The starting design is a 67-residue minibinder that lays its first helix across a largely helical face of its target, a DUF4180 domain-containing protein from Prevotellaceae.

Target: MVAEVSANDMLLTAPEDANDLLGNAYYQGFDGMIISADKISPRFFDLKTRLAGEILQKFSTFRMRLAIVGNFSTFTSESLKSFVYESNRGSLIHFSPTTADAVAWFENQFCHR

Starting binder: PFEGLTIEQKVIVFAAMSFLEDLGISDPKDKKFMAVISGIAKEMRETGMTFTSEEIKNKVDELLANN

Modelled complex:
């Protein structure tokens, strides 16, 4: 099932943060997470840091899907827009404008054909 | 350009696009853009390697100089 992650502190500031988050979710039997974009380190969205790639590789290894909820229309970088577009065409990570959209995406992922 | 790449390798391709964008090269129809992106993707596909941010920047600069 899907965990909606809530925290007062910034999440995903380093690849090691993903290990703890993924381990806890995996232990509790979750198959996906919903995380608000405002709780994610800005370095995640700076693709040159490679933080996104390292974290998402760990999600893939755990077979854990990720939905990030936020306002992505404010992205101006063409490379970042391309990353969002390609991600939304896949099944590992989804950039969702609302929690309801994220839930719908997970329902579609788990409603296999 | 993404076939056969891991998610980490795919993000490296997008990082290379970001380095190109910093240099004013963001049009996918630009021959230099595709030459750099295809070159980096091909090397990762063939070797299974990943690159640090500094290595990506250096590869972008090298491929631009050679094309």
């Amino acid at each position: 099932m899907v965990a909606e992650v809530s925290a007062n502190d910034m999440l995903l500031t380093a690849p090691e943060d993903a290990n703890d988050l993924l381990g806890n979710a995996y232990y509790q039997g979750f198959d996906g997470m919903i995380i608000s974009a405002d709780k994610i380190s800005p370095r995640f969205f700076d693709l040159k840091t490679r933080l996104a790639g390292e974290i998402l590789q760990k999600f893939s290894t755990f077979r854990m899907r990720l939905a990030i909820v936020g306002n992505f229309s404010t992205f101006t970088s063409e490379s970042l827009k391309s990353f969002v577009y390609e991600s939304n065409r896949g099944s590992l990570i989804h950039f969702s404008p609302t929690t309801a959209d994220a839930v719908a995406w997970f329902e579609n992922q788990f409603c296999h054909r | 350009p993404f076939e056969g790449l891991t998610i980490e390798q795919k993000v490296i391709v997008f990082a290379a696009m970001s380095f190109l964008e910093d240099l004013g090269i963001s049009d996918p129809k630009d021959k230099k853009f595709m030459a750099v992106i295809s070159g980096i993707a091909k090397e990762m596909r063939e070797t299974g390697m990943t690159f640090t941010s500094e290595e990506i920047k250096n590869k972008v600069d090298e491929l631009l100089a050679n094309n």

Along that helix, the binder's Ile7, Val11 and Phe14 meet a stretch of target that includes Leu56, Gly53 and Phe83, while Glu21 reaches the target's Ser77 to Ser79. The target's Lys48 and Arg50 touch both this helix and a second part of the binder, around the beginning of its third helix. Every structure and outcome here comes from computation, with nothing measured at the bench. Each variant is compared with the baseline, the best design so far.

What happens when the binder's first helix changes methionine 17 to glutamine and glutamate 21 to tryptophan?

Prediction: The modelled interaction gets much weaker. Glu21 hydrogen-bonds to the target's Ser77 and Ser79 and to the backbone of Glu78 and Ser79, whereas tryptophan merely rests against Glu78. Position 17 only grazes the target either way, so the missing carboxylate is the likelier cause.

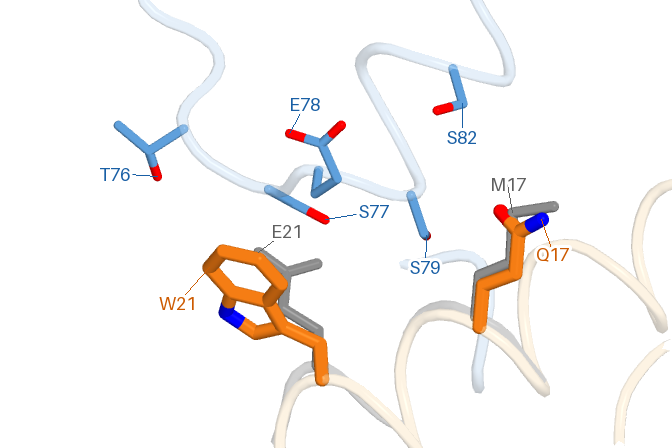
Methionine 17 to glutamine and glutamate 21 to tryptophan near the target's Ser77, Glu78 and Ser79, with old side chains gray, new ones orange and target residues blue. The close-ups each come from a single predicted structure, whose polar contacts are dashed; the description keeps to bonds found in a majority of the models.

How does the binder fare with isoleucine 7 to valine and glutamate 21 to lysine?

Prediction: It scores far below the baseline. Valine keeps isoleucine's contacts with the target's Leu56, Gln57 and Leu92, but lysine hardly reaches Glu78 and makes none of glutamate's hydrogen bonds. Those serines and backbone groups seem to need an acceptor, which lysine's side chain cannot supply.

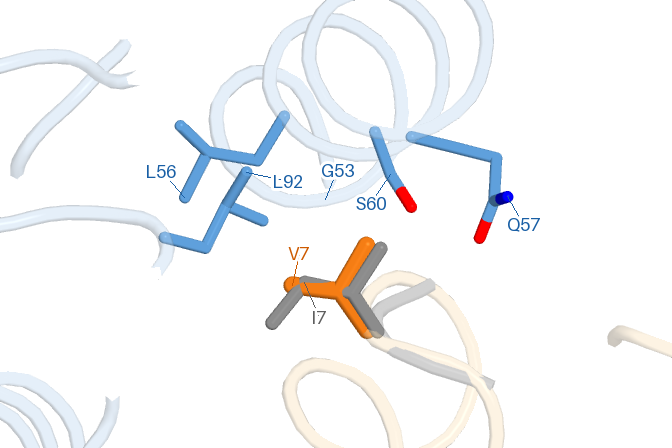
Isoleucine 7 to valine beside the target's Leu56, Gln57 and Leu92.

What about isoleucine 7 to methionine, with isoleucine 56 to valine in the third helix?

Prediction: This variant comes out behind. Methionine trades the target's Gln57 for Phe83 and Ser87, keeping Leu56 and Leu92. The shorter valine loses isoleucine's hold on the target's Arg50. Either change in packing could be responsible.

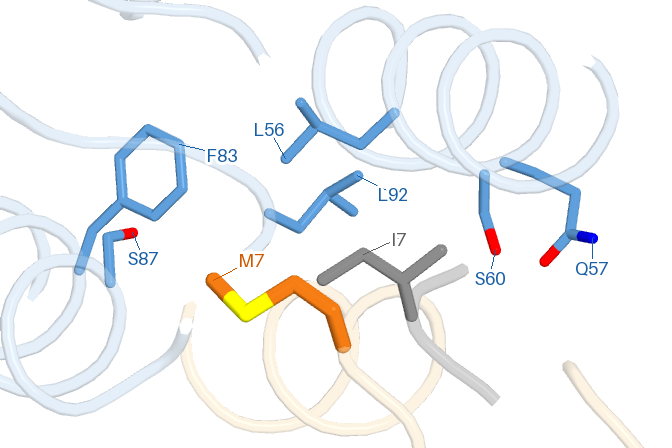
Isoleucine 7 to methionine among the target's Leu56, Phe83, Ser87 and Leu92.

Suppose we swap leucine 23 to tyrosine in the first helix and asparagine 66 to glutamine in the third?

Prediction: The score is about level, and the baseline stays. Neither position has a steady target contact before or after. The binder's Ser26 newly touches the target's Glu78, to no apparent benefit.

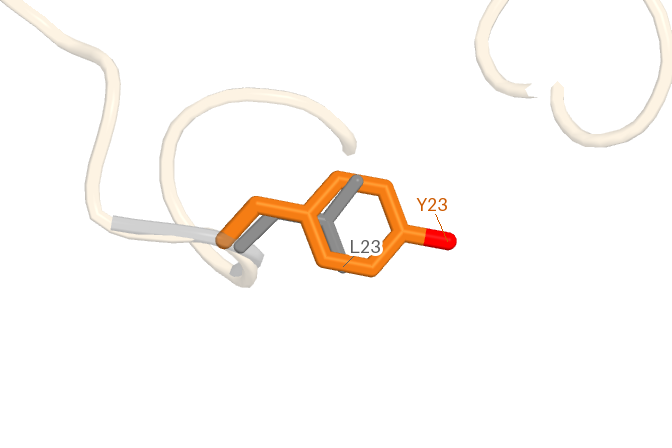
Leucine 23 to tyrosine, with no target residue near enough to draw.

What follows from two loop swaps, proline 1 to glutamine and threonine 52 to serine?

Prediction: The variant is predicted to bind more tightly, and both swaps enter the baseline. Position 1 makes no steady contact, and position 52 just brushes the target's Arg50 with either side chain. The contacts do not explain the gain.

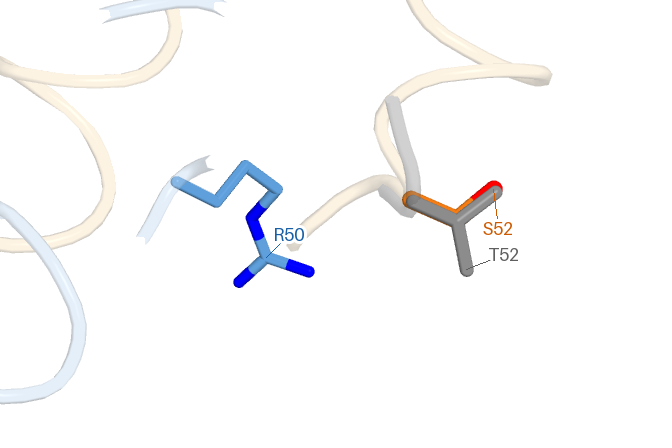
Threonine 52 to serine near the target's Arg50.

How do phenylalanine 14 to glutamate and aspartate 22 to glutamate, both in the first helix, compare?

Prediction: Predicted affinity is lower. Phe14 lies against the target's Ser82, Phe83 and Glu86. Glutamate adds hydrogen bonds to Ser82 and the Phe83 backbone, but leaves Glu86 and puts charge where a nonpolar ring sat. Meanwhile, the binder's Glu22 touches the target's Lys48 without the salt bridge Asp22 makes. New hydrogen bonds need not repay what a swap removes.

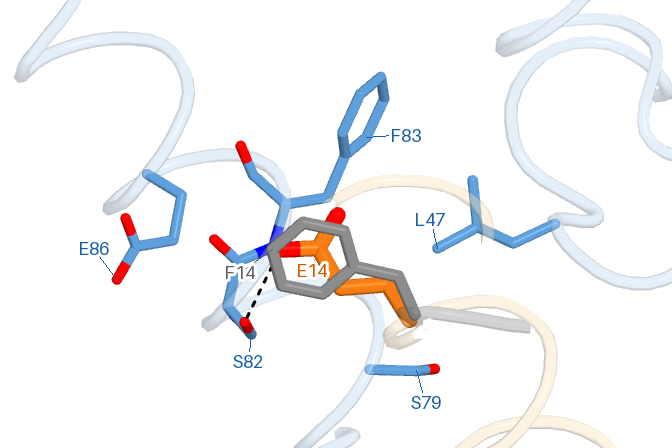
Phenylalanine 14 to glutamate beside the target's Ser82, Phe83 and Glu86.

What if we try phenylalanine 2 to valine in the opening loop and alanine 15 to proline in the first helix?

Prediction: The modelled interaction weakens. Valine retains little of phenylalanine's contact with the target's Glu86. Proline touches the target's Leu47 and Arg50 where alanine makes only faint contact, but it lacks the backbone hydrogen a helix relies on. Distortion might explain why the binder's Glu8 loses its salt bridge to Arg50.

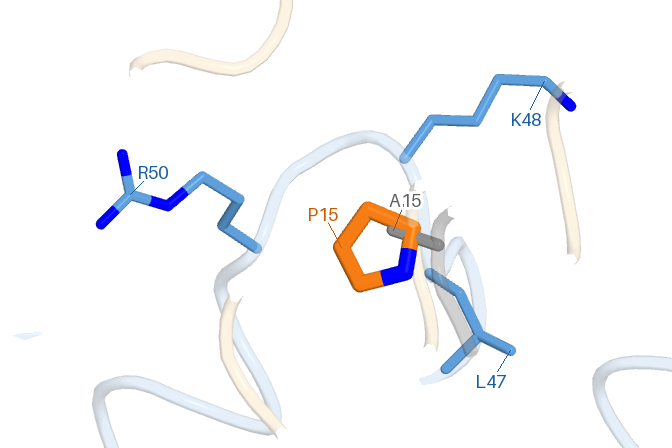
Alanine 15 to proline near the target's Leu47, Lys48 and Arg50.

Where do isoleucine 7 to glycine and glutamate 21 to aspartate leave the binder?

Prediction: Far behind the baseline, with no reliable placement on the target, so new contacts cannot be read. Glycine removes the side chain that meets the target's Leu56 and Leu92, and tends to loosen helices. Aspartate keeps the charge but may be too short for the target's Ser77 and Ser79.

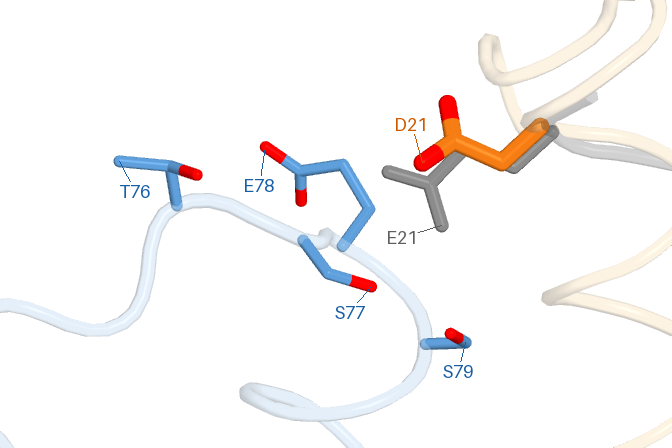
Glutamate 21 to aspartate, shown with the target's Ser77, Glu78 and Ser79.

What comes of methionine 17 to leucine, paired with serine 53 to tyrosine in the third helix?

Prediction: The binder is expected to bind much more weakly. Leucine touches the target's Ser79, as methionine does in the current baseline. Ser53, however, hydrogen-bonds to the backbone of the target's Lys48, and tyrosine only leans on that residue. A small hydroxyl side chain probably fits this close approach better than a bulky ring.

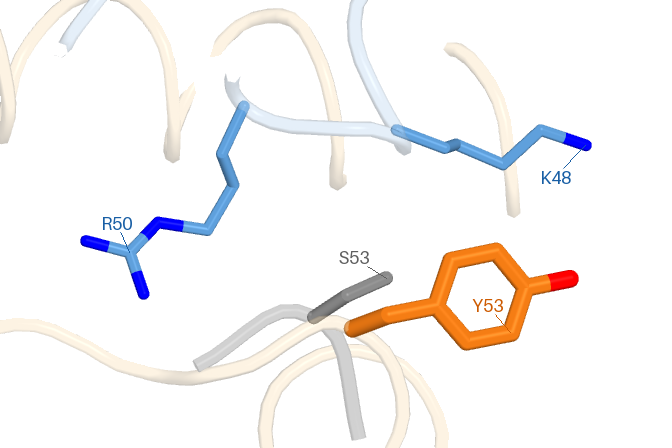
Serine 53 to tyrosine beside the target's Lys48 and Arg50.

What if aspartate 22 to glutamate is combined with isoleucine 56 to valine?

Prediction: Predicted affinity is much lower. This time Glu22 keeps the salt bridge to the target's Lys48, although the binder's Ser18 loses its hydrogen bond to that lysine. Val56 again falls short of the target's Arg50. Both swaps have now appeared in two losing variants, but neither is tested alone.

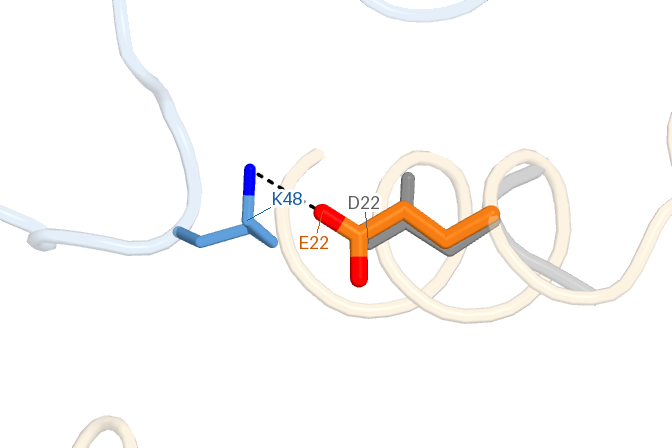
Aspartate 22 to glutamate next to the target's Lys48.

How about threonine 6 to arginine, just before the first helix, and phenylalanine 19 to glutamate within it?

Prediction: The pair scores well below the baseline. Arginine, like threonine, only skims the target's Gln57. Glutamate touches the target's Lys48 but forms no salt bridge; phenylalanine may be better at covering the lysine's hydrocarbon stem. The helix also seems to shift, with the binder's Ile7 leaving the target's Leu56 and Gln57 for Glu86 and Ser87.

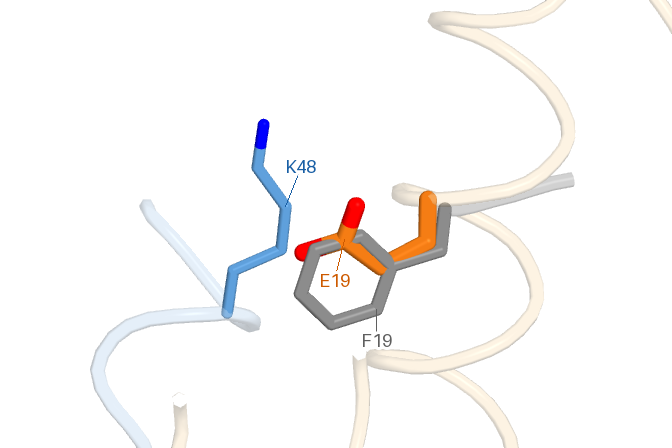
Phenylalanine 19 to glutamate against the target's Lys48.

What do phenylalanine 14 to leucine and, in a loop, phenylalanine 51 to asparagine do?

Prediction: They come out behind. Leucine keeps the target's Ser82 and Phe83 but misses Glu86, and the binder's Ile7 again slips off the target's Leu56 and Gln57. Asn51 preserves a backbone hydrogen bond to the target's Arg50, which needs no particular side chain. Either lost ring may help hold the helix in position.

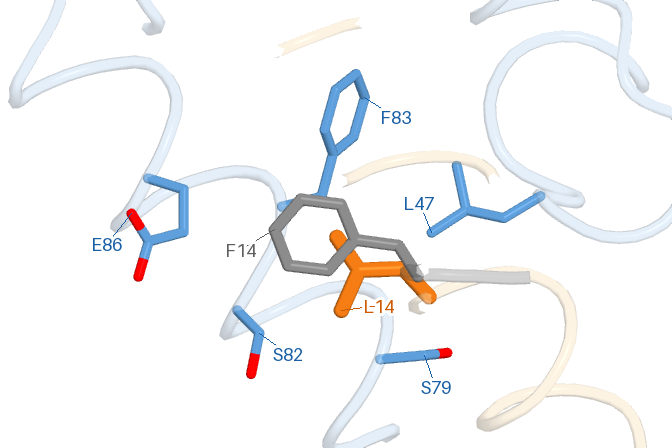
Phenylalanine 14 to leucine near the target's Ser82, Phe83 and Glu86.

How is the interface affected by valine 11 to tyrosine and serine 53 to aspartate?

Prediction: The variant scores far lower, and its position on the target is too uncertain to trust. Val11 sits against the target's Gly53, a close approach that may leave no room for tyrosine. Aspartate, for its part, cannot donate a hydrogen bond to the target's Lys48 backbone as serine can.

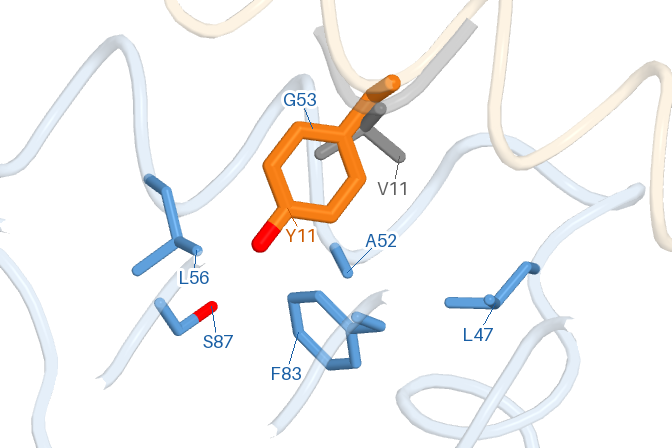
Valine 11 to tyrosine, shown with the target's Ala52, Gly53 and Leu56.

Do phenylalanine 2 to tyrosine and threonine 6 to aspartate, both in the opening loop, make a difference?

Prediction: Predicted affinity is essentially unchanged, so neither is kept. Tyrosine preserves the ring's contact with the target's Glu86, and aspartate meets the target's Gln57 more fully than threonine does. This edge of the interface appears to tolerate added polarity.

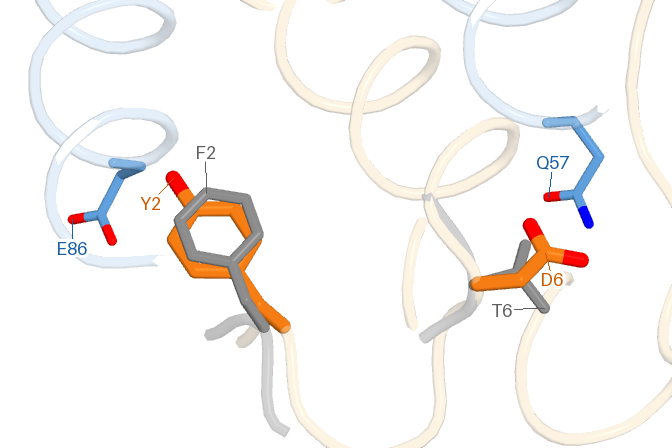
Phenylalanine 2 to tyrosine and threonine 6 to aspartate by the target's Glu86 and Gln57.

What results from glutamate 8 to lysine and serine 18 to aspartate, both on the first helix?

Prediction: The modelled interaction gets stronger, and both swaps join the baseline. Glu8 forms a salt bridge with the target's Arg50 but sits near the like-charged Glu54. Lysine gives up that bridge and pairs with Glu54, turning a repulsion into an attraction. Asp18 exchanges serine's hydrogen bond to the target's Lys48 for one to Ser79, while still touching Lys48 and coming near the negative Asp46. Either swap, or both, could supply the gain.

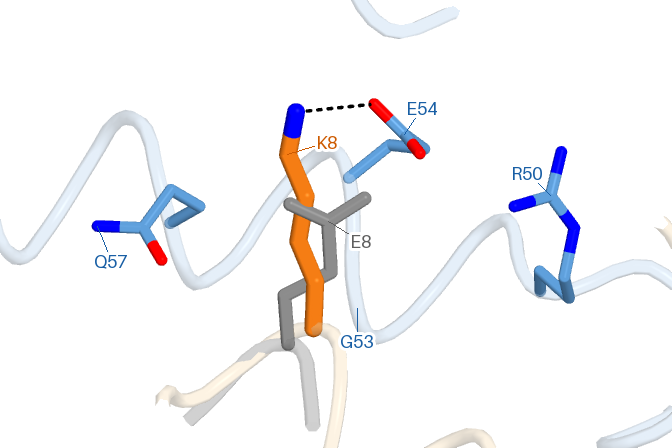
Glutamate 8 to lysine among the target's Arg50, Glu54 and Gln57.

What happens with valine 11 to arginine and phenylalanine 14 to methionine?

Prediction: The variant falls far behind the new baseline. Methionine keeps phenylalanine's target partners, but arginine leaves the target's Ala52 and Gly53 for Leu56. The binder's Ile7 also loses the target's Leu56, Gln57 and Leu92, suggesting that the long, charged arginine displaces this end of the helix.

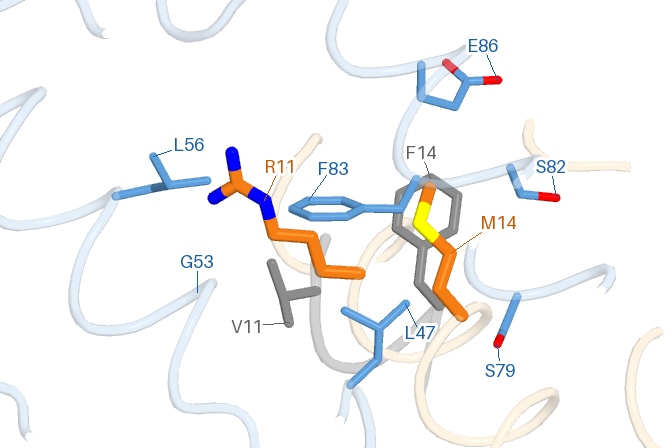
Valine 11 to arginine and phenylalanine 14 to methionine near the target's Gly53, Leu56 and Phe83.

The best design overall carries proline 1 to glutamine, glutamate 8 to lysine, serine 18 to aspartate and threonine 52 to serine. It is predicted to bind more tightly than the start, with a confidently modelled interface.

Final binder: QFEGLTIKQKVIVFAAMDFLEDLGISDPKDKKFMAVISGIAKEMRETGMTFSSEEIKNKVDELLANN

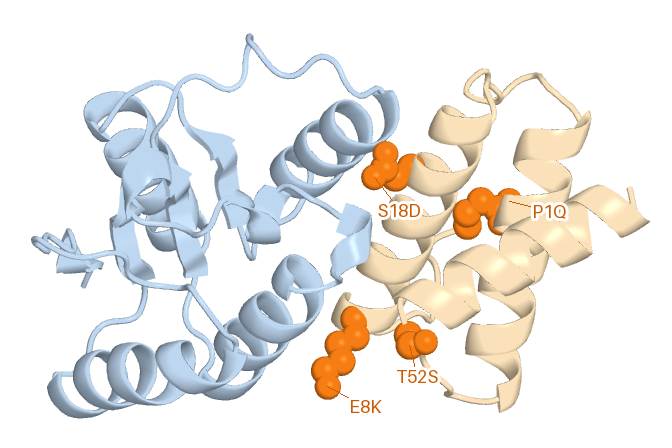
The final complex, with the target pale blue, the binder pale orange and the side chains changed from the start as orange spheres.

So what does this target want? Since the swaps come in pairs, each preference is an inference. Along the binder's first helix, the predictions favor a branched nonpolar residue at 7 against the target's Leu56 and Leu92, a compact one at 11 over Ala52 and Gly53, and phenylalanine at 14 against Phe83. They most consistently favor glutamate at 21, for hydrogen bonds to the target's Ser77 to Ser79 segment, and they support lysine at 8 facing Glu54 together with aspartate at 18 facing Ser79.

Around the target's Lys48 and Arg50, they favor keeping the binder's Phe19, Asp22, Ser53 and Ile56. They argue against bulk at 11, bulk or charge at 53, proline within the first helix, and replacing the rings at 14 and 19, even when a charged substitute promises a new polar contact.